# Side-chain replacements in a nanobody against a Streptococcus suis regulatory protein

Target, a regulatory protein from Streptococcus suis: MNHLIVREHNSLFKIMFQDIFYISTDQENPRILNIITSDHVYRKYGSLKDIEIEAFLTFTRCHRKFLVNLEKVLSIDKQNRKLIFKNKNIRSIECSRRNFKKVEQIWDSI

Starting nanobody (numbered sequentially): QVQLVESGGGLVQAGGSLTLSCVASGRTSSITREGWFRQAPGKEREFVAAIIAVIGETNYADSVKGRFTISRDDAKNTVYLQMNSLKPEETAVYYCAARASILVRNPRIAVIYWGQGTQVTVSS

Here is the predicted structure of the unmutated complex.
Amino acid sequence: MNHLIVREHNSLFKIMFQDIFYISTDQENPRILNIITSDHVYRKYGSLKDIEIEAFLTFTRCHRKFLVNLEKVLSIDKQNRKLIFKNKNIRSIECSRRNFKKVEQIWDSI
Amino acid sequence: QVQLVESGGGLVQAGGSLTLSCVASGRTSSITREGWFRQAPGKEREFVAAIIAVIGETNYADSVKGRFTISRDDAKNTVYLQMNSLKPEETAVYYCAARASILVRNPRIAVIYWGQGTQVTVSS
């Protein structure tokens, strides 16, 4: 499996993992996942835990609300525990204190 | 380029145990994650277990948690899957996979390599 299928209105989209910067739970509806790409934010029902398990080769849990593709990260702000992406239009995300050390170690090894 | 070779599959009775091995060769220093997947006839390939090389963190499908253990021997470039208390429904071809970070052009990209698979058959 190297993609997600997302339905928006009457269309199906195949979103390749390599095009995803991060996946977040929605603040208003925790059953909805926001899938952030360079040109669109897709939304689907789902569980962050399920994607974390099934796509463990691609994404890293960096926060209870975030799975990140560390190949997309340009820099890490150590003071604020923020991941800054290679695309300036993609909002930086925070790592939890618990996950930050592992995120740094993985990112450094890339 | 990375090559992966699985071994250790075979026929085992329900409740039995097997250890699968996956030996990596080639540009093995580029490997960042390794895992096991399986595919039963007529079904899609499903995740079983994985390990992140640099930190040793593991993750398991809920169906195998507590019975299967993934481990890595860095000196041998080998990843193992210890399978205990095997069930007939776990009959499948088991595949090793590795995610590698490689420089194809700027920037670096991730590639997933797959082994050819090893058959595990669990008889009742």

All structures and effects on binding were computed, not measured.

## 1. Gly35Lys

Gly35Lys, in CDR1, had a strongly negative predicted effect. The glycine had only grazed target Leu57, and the mutant gave no reliable complex. A long, charged side chain probably could not be accommodated beside this hydrophobic residue.

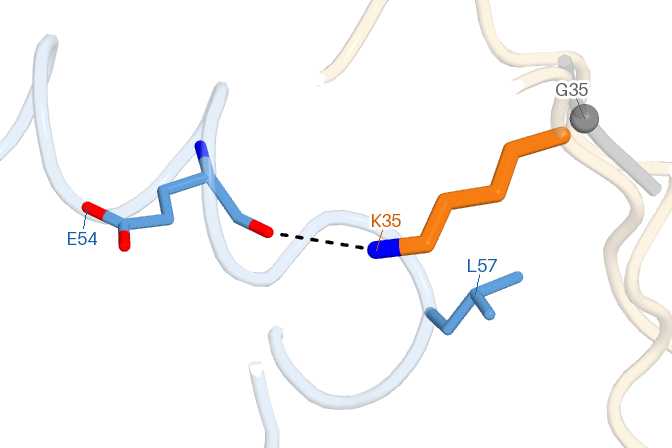
Gly35Lys near target Glu54 and Leu57, with the old side chain gray, the new one orange and target residues blue. Each close-up shows one of several predicted models, with close polar atoms joined by dashes; only those that persist from model to model count as bonds in the text.

## 2. Ile55Ala/Ser101Lys

Ile55Ala/Ser101Lys was heavily disfavored by the calculation. In the parent sequence, CDR2 Ile55 lay against target Lys102, Gln105 and Ile106, while CDR3 Ser101 hydrogen-bonded to target Glu71. No dependable binding mode remained. Alanine offers much less packing surface, but the two replacements could not be separated.

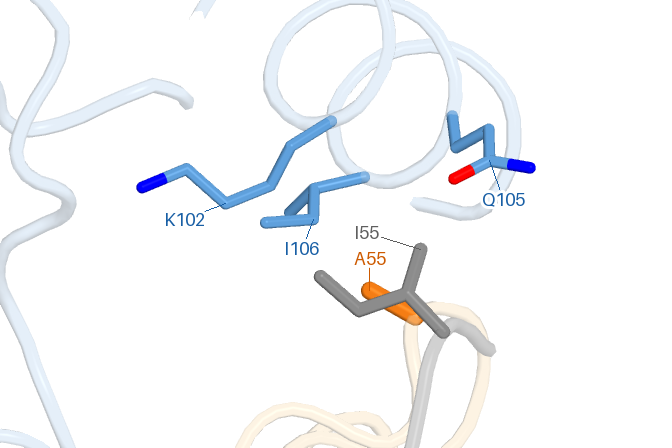
Ile55Ala with target Lys102, Gln105 and Ile106.

## 3. Val54Asn

With Val54Asn, predicted affinity decreased sharply. The CDR2 valine had rested on Ile106 and Ser109 of a target helix, whereas the mutant could not be placed with confidence. A polar amide is presumably a poor partner for that isoleucine.

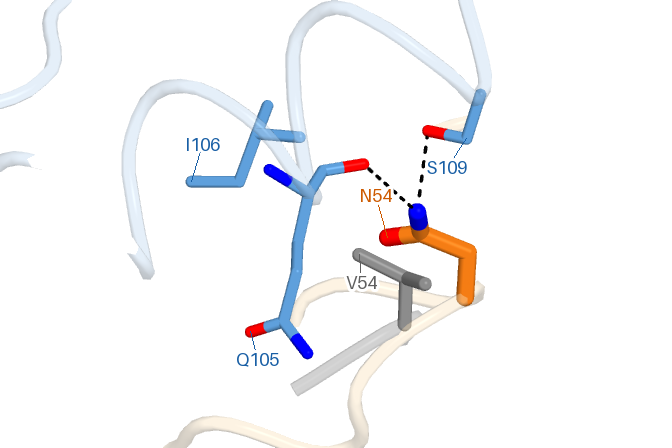
Val54Asn with target Gln105, Ile106 and Ser109.

## 4. Asn59Phe

The calculation strongly disfavored Asn59Phe in CDR2. Asparagine had fitted against target Ile53 and Phe56, and the mutant's position on the target was uncertain. Although these neighbors are hydrophobic, there may have been too little room for a ring.

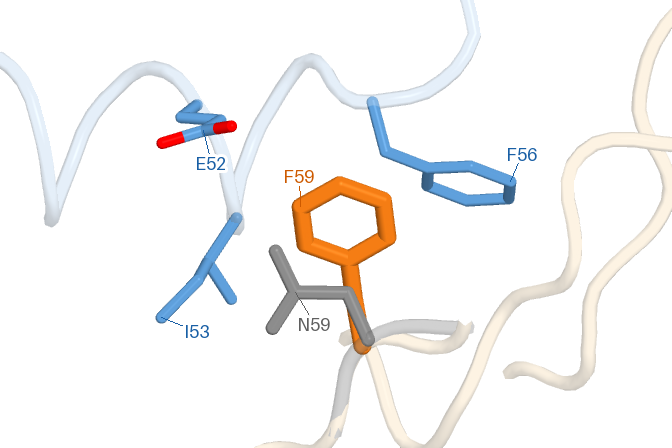
Asn59Phe with target Glu52, Ile53 and Phe56.

## 5. Arg33Leu/Asn59Phe

Arg33Leu/Asn59Phe had a large negative predicted effect. In CDR1, Arg33 had hydrogen-bonded to target Thr60 and the backbone of target Phe56 and Phe59, while leaning on target Leu57. Leucine's side chain cannot form such bonds, and no reliable complex emerged. Because Asn59Phe alone had behaved similarly, the contribution of Arg33Leu remained unresolved.

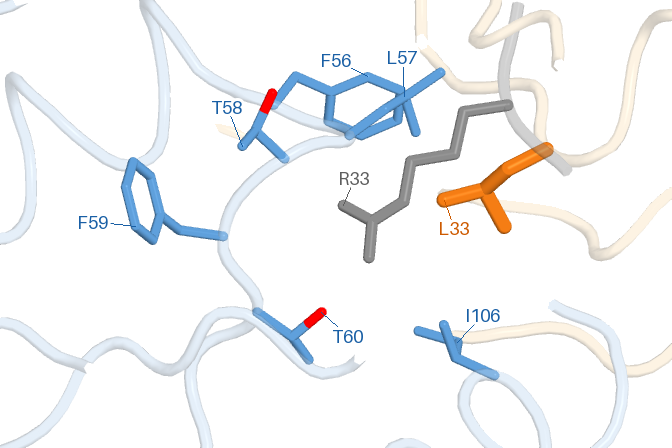
Arg33Leu with target residues Phe56 through Thr60 and Ile106.

## 6. Ile55Val

Ile55Val increased predicted affinity and became the parent sequence. Valine, branched like isoleucine but one carbon smaller, preserved the packing on target Lys102, Gln105 and Ile106. Framework Lys65 also came near target Lys49, a potentially repulsive pairing. The contacts did not explain the gain, although valine may have fitted more easily.

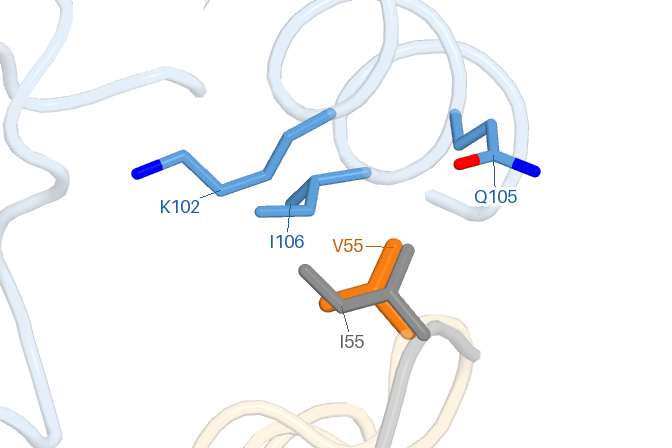
Ile55Val with target Lys102, Gln105 and Ile106.

## 7. Arg33Lys/Glu57Arg

Predicted affinity fell steeply for Arg33Lys/Glu57Arg. CDR2 Glu57 had packed on target Phe56 and formed a salt bridge with target Lys102, despite lying near target Glu52. The mutant had no dependable binding mode. Arginine could repel that lysine, and Lys33 lacks the guanidinium group suited to multiple hydrogen bonds, so either replacement could have been responsible.

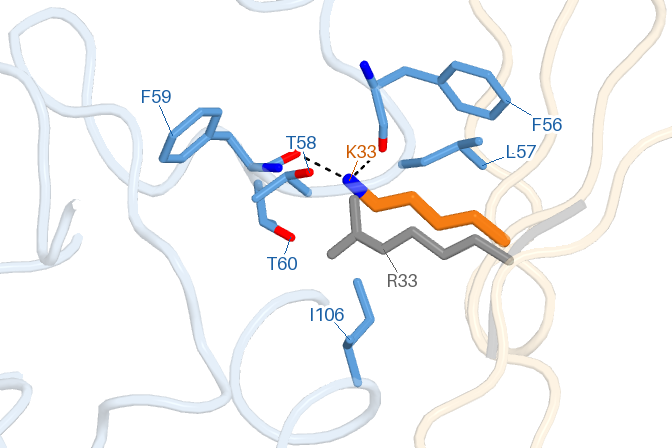
Arg33Lys with target residues Phe56 through Thr60 and Ile106.

## 8. Glu34Met/Ser101Arg

Glu34Met/Ser101Arg was favored by the calculation, and both replacements were carried forward. CDR1 Met34, like the glutamate, only brushed target Leu57. Arg101 exchanged serine's hydrogen bond with target Glu71 for one to the backbone of target Ser109, and packed on target Ile110.

Nearby, binder Arg99 gained a salt bridge with target Glu71 but lost its hydrogen bond to the backbone of target Leu57. Binder Ala110 left target Glu71, and binder Asp62 approached the like-charged target Asp50. Arginine's longer reach may have helped, but neither replacement was tested alone.

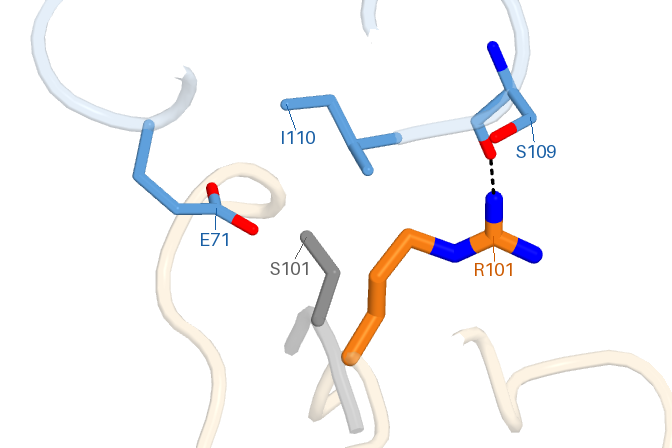
Ser101Arg with target Glu71, Ser109 and Ile110.

## 9. Asn59Trp

The predicted effect of Asn59Trp was strongly negative. Asparagine's fit against target Ile53 and Phe56 gave way to an uncertain complex. Together with the phenylalanine result, this suggested that the site excluded bulky aromatic side chains.

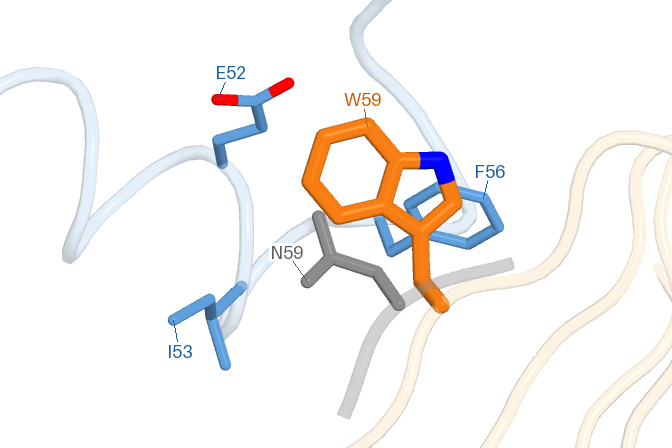
Asn59Trp with target Glu52, Ile53 and Phe56.

## 10. Thr32Ser/Arg108Leu

Thr32Ser/Arg108Leu left predicted affinity essentially unchanged, and the parent sequence was retained. In CDR1, threonine's packing on target Ile110 dwindled to a light touch with serine. In CDR3, Arg108 had lain against the like-charged target Lys86, whereas leucine made no persistent contact.

The salt bridge to target Glu71 passed from binder Arg99 to Arg101, and binder Asp62 moved away from target Asp50. Relief of repulsion may have balanced the lost packing.

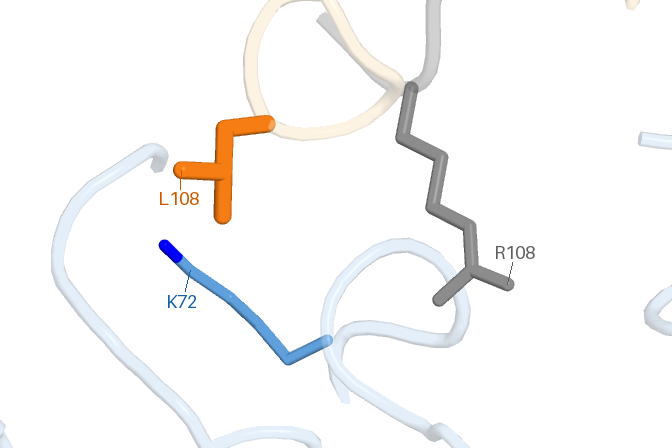
Arg108Leu with target Lys72, the old binder laid onto the new pose.

## 11. Ile109Val

Ile109Val, in CDR3, had a neutral predicted effect and was not adopted. Isoleucine had made no lasting target contact, and valine merely grazed target Glu71. A conservative replacement at the edge of the interface apparently mattered little.

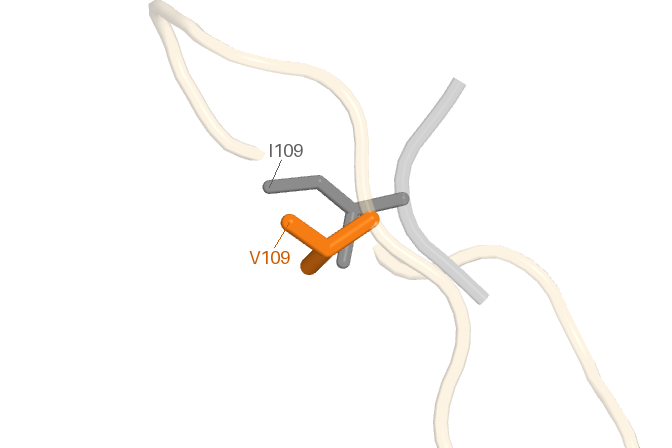
Ile109Val, with no target residue close enough to be drawn.

## 12. Arg33Leu/Ile52Leu

Arg33Leu/Ile52Leu was strongly disfavored by the calculation. CDR2 Ile52 had contacted target Phe56 and Ile106, and the mutant could not be placed reliably. Removing the hydrogen bonds of Arg33 was a plausible cause, though leucine's different branching at position 52 could also have disturbed packing.

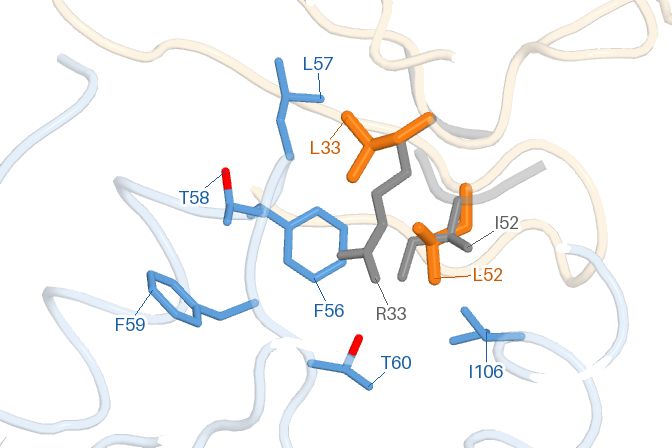
Arg33Leu/Ile52Leu laid onto the earlier design's pose, with target residues Phe56 through Thr60 and Ile106.

## 13. Glu57Asp

Predicted affinity decreased with Glu57Asp. Aspartate kept the salt bridge to target Lys102 but no longer packed on target Phe56. The like-charge approaches of this residue to target Glu52 and of binder Asp62 to target Asp50 also disappeared. Glutamate's extra methylene therefore seemed to supply useful packing that charge alone could not replace.

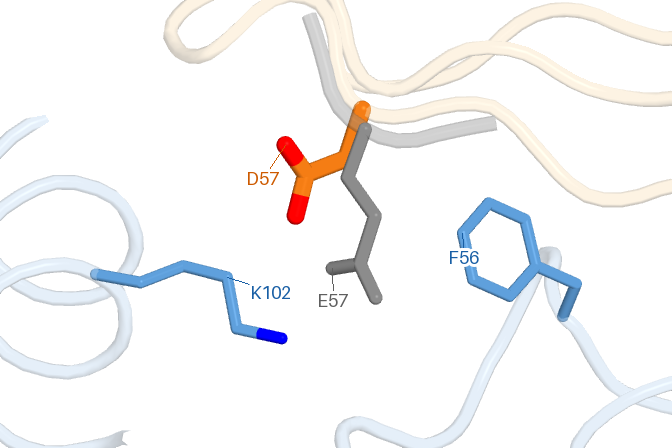
Glu57Asp with target Phe56 and Lys102.

## 14. Ala50Glu

Ala50Glu, in CDR2, greatly decreased predicted affinity. Alanine's methyl group had sat against target Phe56, and the mutant yielded no credible complex. Glutamate probably crowded the ring and forced a charge into nonpolar surroundings.

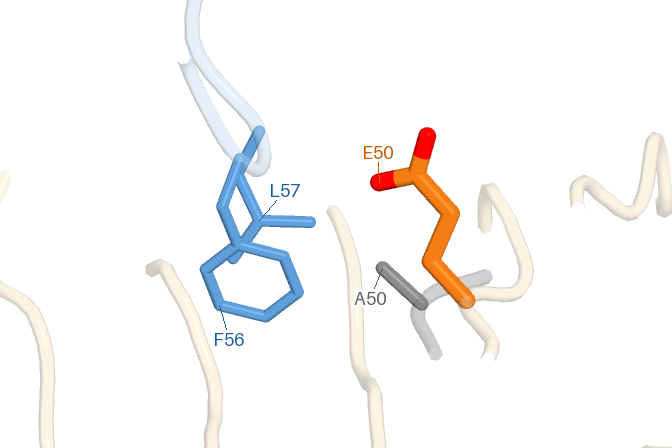
Ala50Glu with target Phe56 and Leu57.

## 15. Thr32Ser

On its own, Thr32Ser had a positive predicted effect and entered the parent sequence. Serine again touched target Ile110 more lightly than threonine. Binder Ala110 regained its packing on target Glu71, while binder Arg99 lost its salt bridge to that residue. These exchanges did not clearly explain the gain. Comparison with mutant 10 suggested that Arg108Leu had masked the benefit.

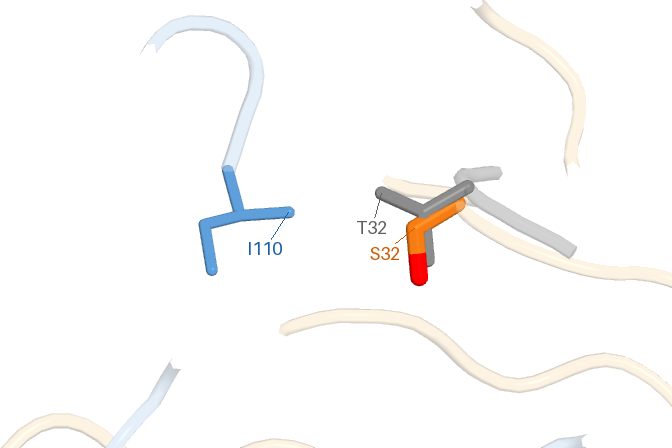
Thr32Ser with target Ile110.

## 16. Glu57Leu

The calculation disfavored Glu57Leu. Leucine maintained the packing on target Phe56 and removed the like charge near target Glu52, but gave up the salt bridge to target Lys102. This complemented the aspartate result, implying that packing and charge both contributed.

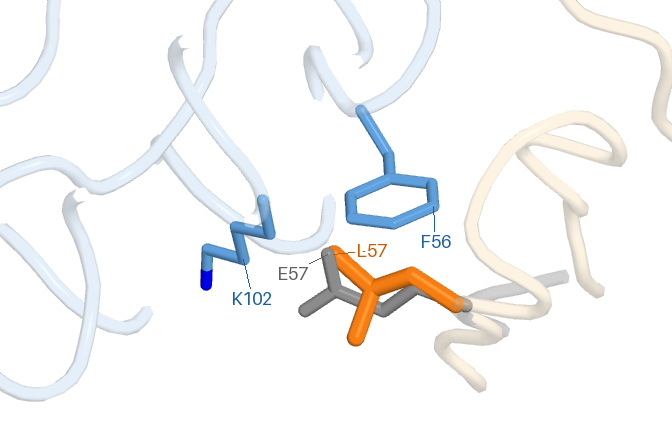
Glu57Leu with target Phe56 and Lys102.

## 17. Arg33Leu

Arg33Leu alone caused a large decrease in predicted affinity. Without arginine's hydrogen bonds to target Thr60 and the backbone of target Phe56 and Phe59, no reliable complex formed. These bonds probably anchored the nanobody, and their removal could have sufficed to explain mutant 12.

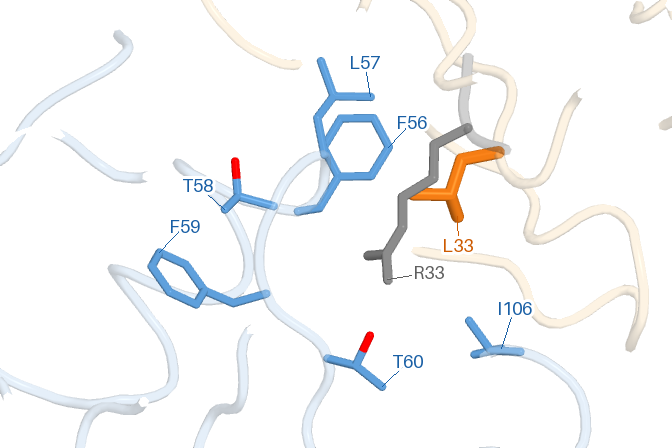
Arg33Leu with target residues Phe56 through Thr60 and Ile106.

## 18. Glu57Lys

For Glu57Lys, the predicted effect was strongly negative. Lysine still lay on target Phe56, but the salt bridge to target Lys102 was lost, as was the contact of binder Ala110 with target Glu71. A positive charge near the target's lysine may explain why the penalty exceeded that of neutral leucine.

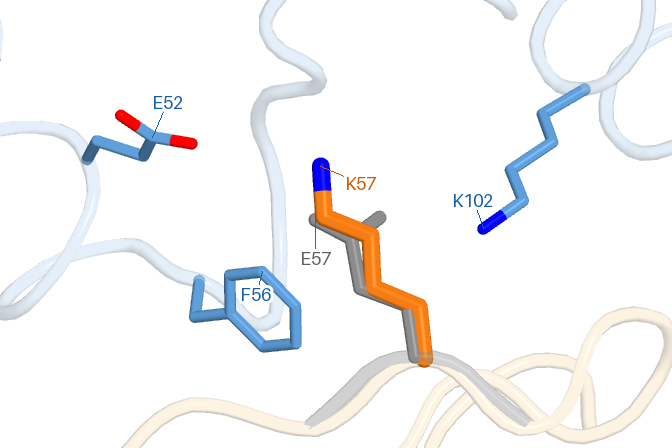
Glu57Lys with target Glu52, Phe56 and Lys102.

## Final design and target preferences

The best design was mutant 15, carrying Thr32Ser/Glu34Met/Ile55Val/Ser101Arg. Its interface was modelled with confidence, and its predicted affinity was far higher than that of the starting nanobody.

Final sequence: QVQLVESGGGLVQAGGSLTLSCVASGRTSSISRMGWFRQAPGKEREFVAAIIAVVGETNYADSVKGRFTISRDDAKNTVYLQMNSLKPEETAVYYCAARARILVRNPRIAVIYWGQGTQVTVSS

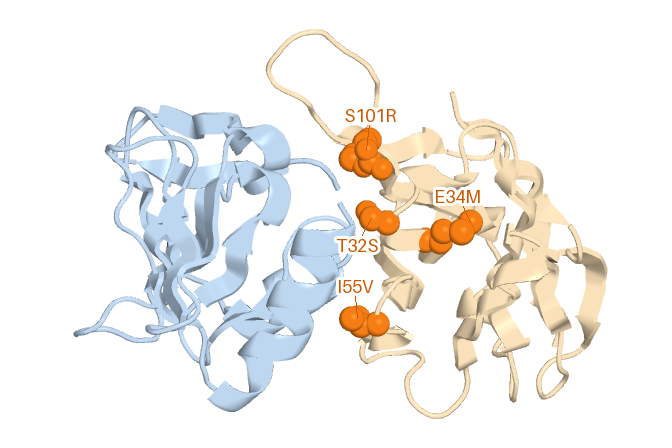
The final complex, with the target pale blue, the binder pale orange and side chains that differ from the start as orange spheres.

The predictions favored a binder that closely surrounded the target loop containing Phe56 and Leu57. Binder Arg33 supplied hydrogen bonds, a small Ala50 and compact Asn59 fitted against target Phe56, and Glu57 combined packing on that ring with a salt bridge to target Lys102. Binder Phe37, Phe47, Arg99 and Ile112 also contacted this loop but were never varied.

Along the target helix bearing Ile106, the preferred design presented branched hydrophobic side chains: Ile52, Val54 and Val55. Near target Ile110, the predictions favored binder Ser32 and, as a pair with Met34, Arg101.

The calculations argued against leucine at binder position 33, large charged residues at 35 or 50, a polar amide at 54, aromatic bulk at 59, and shortening, neutralizing or reversing the acidic side chain at 57.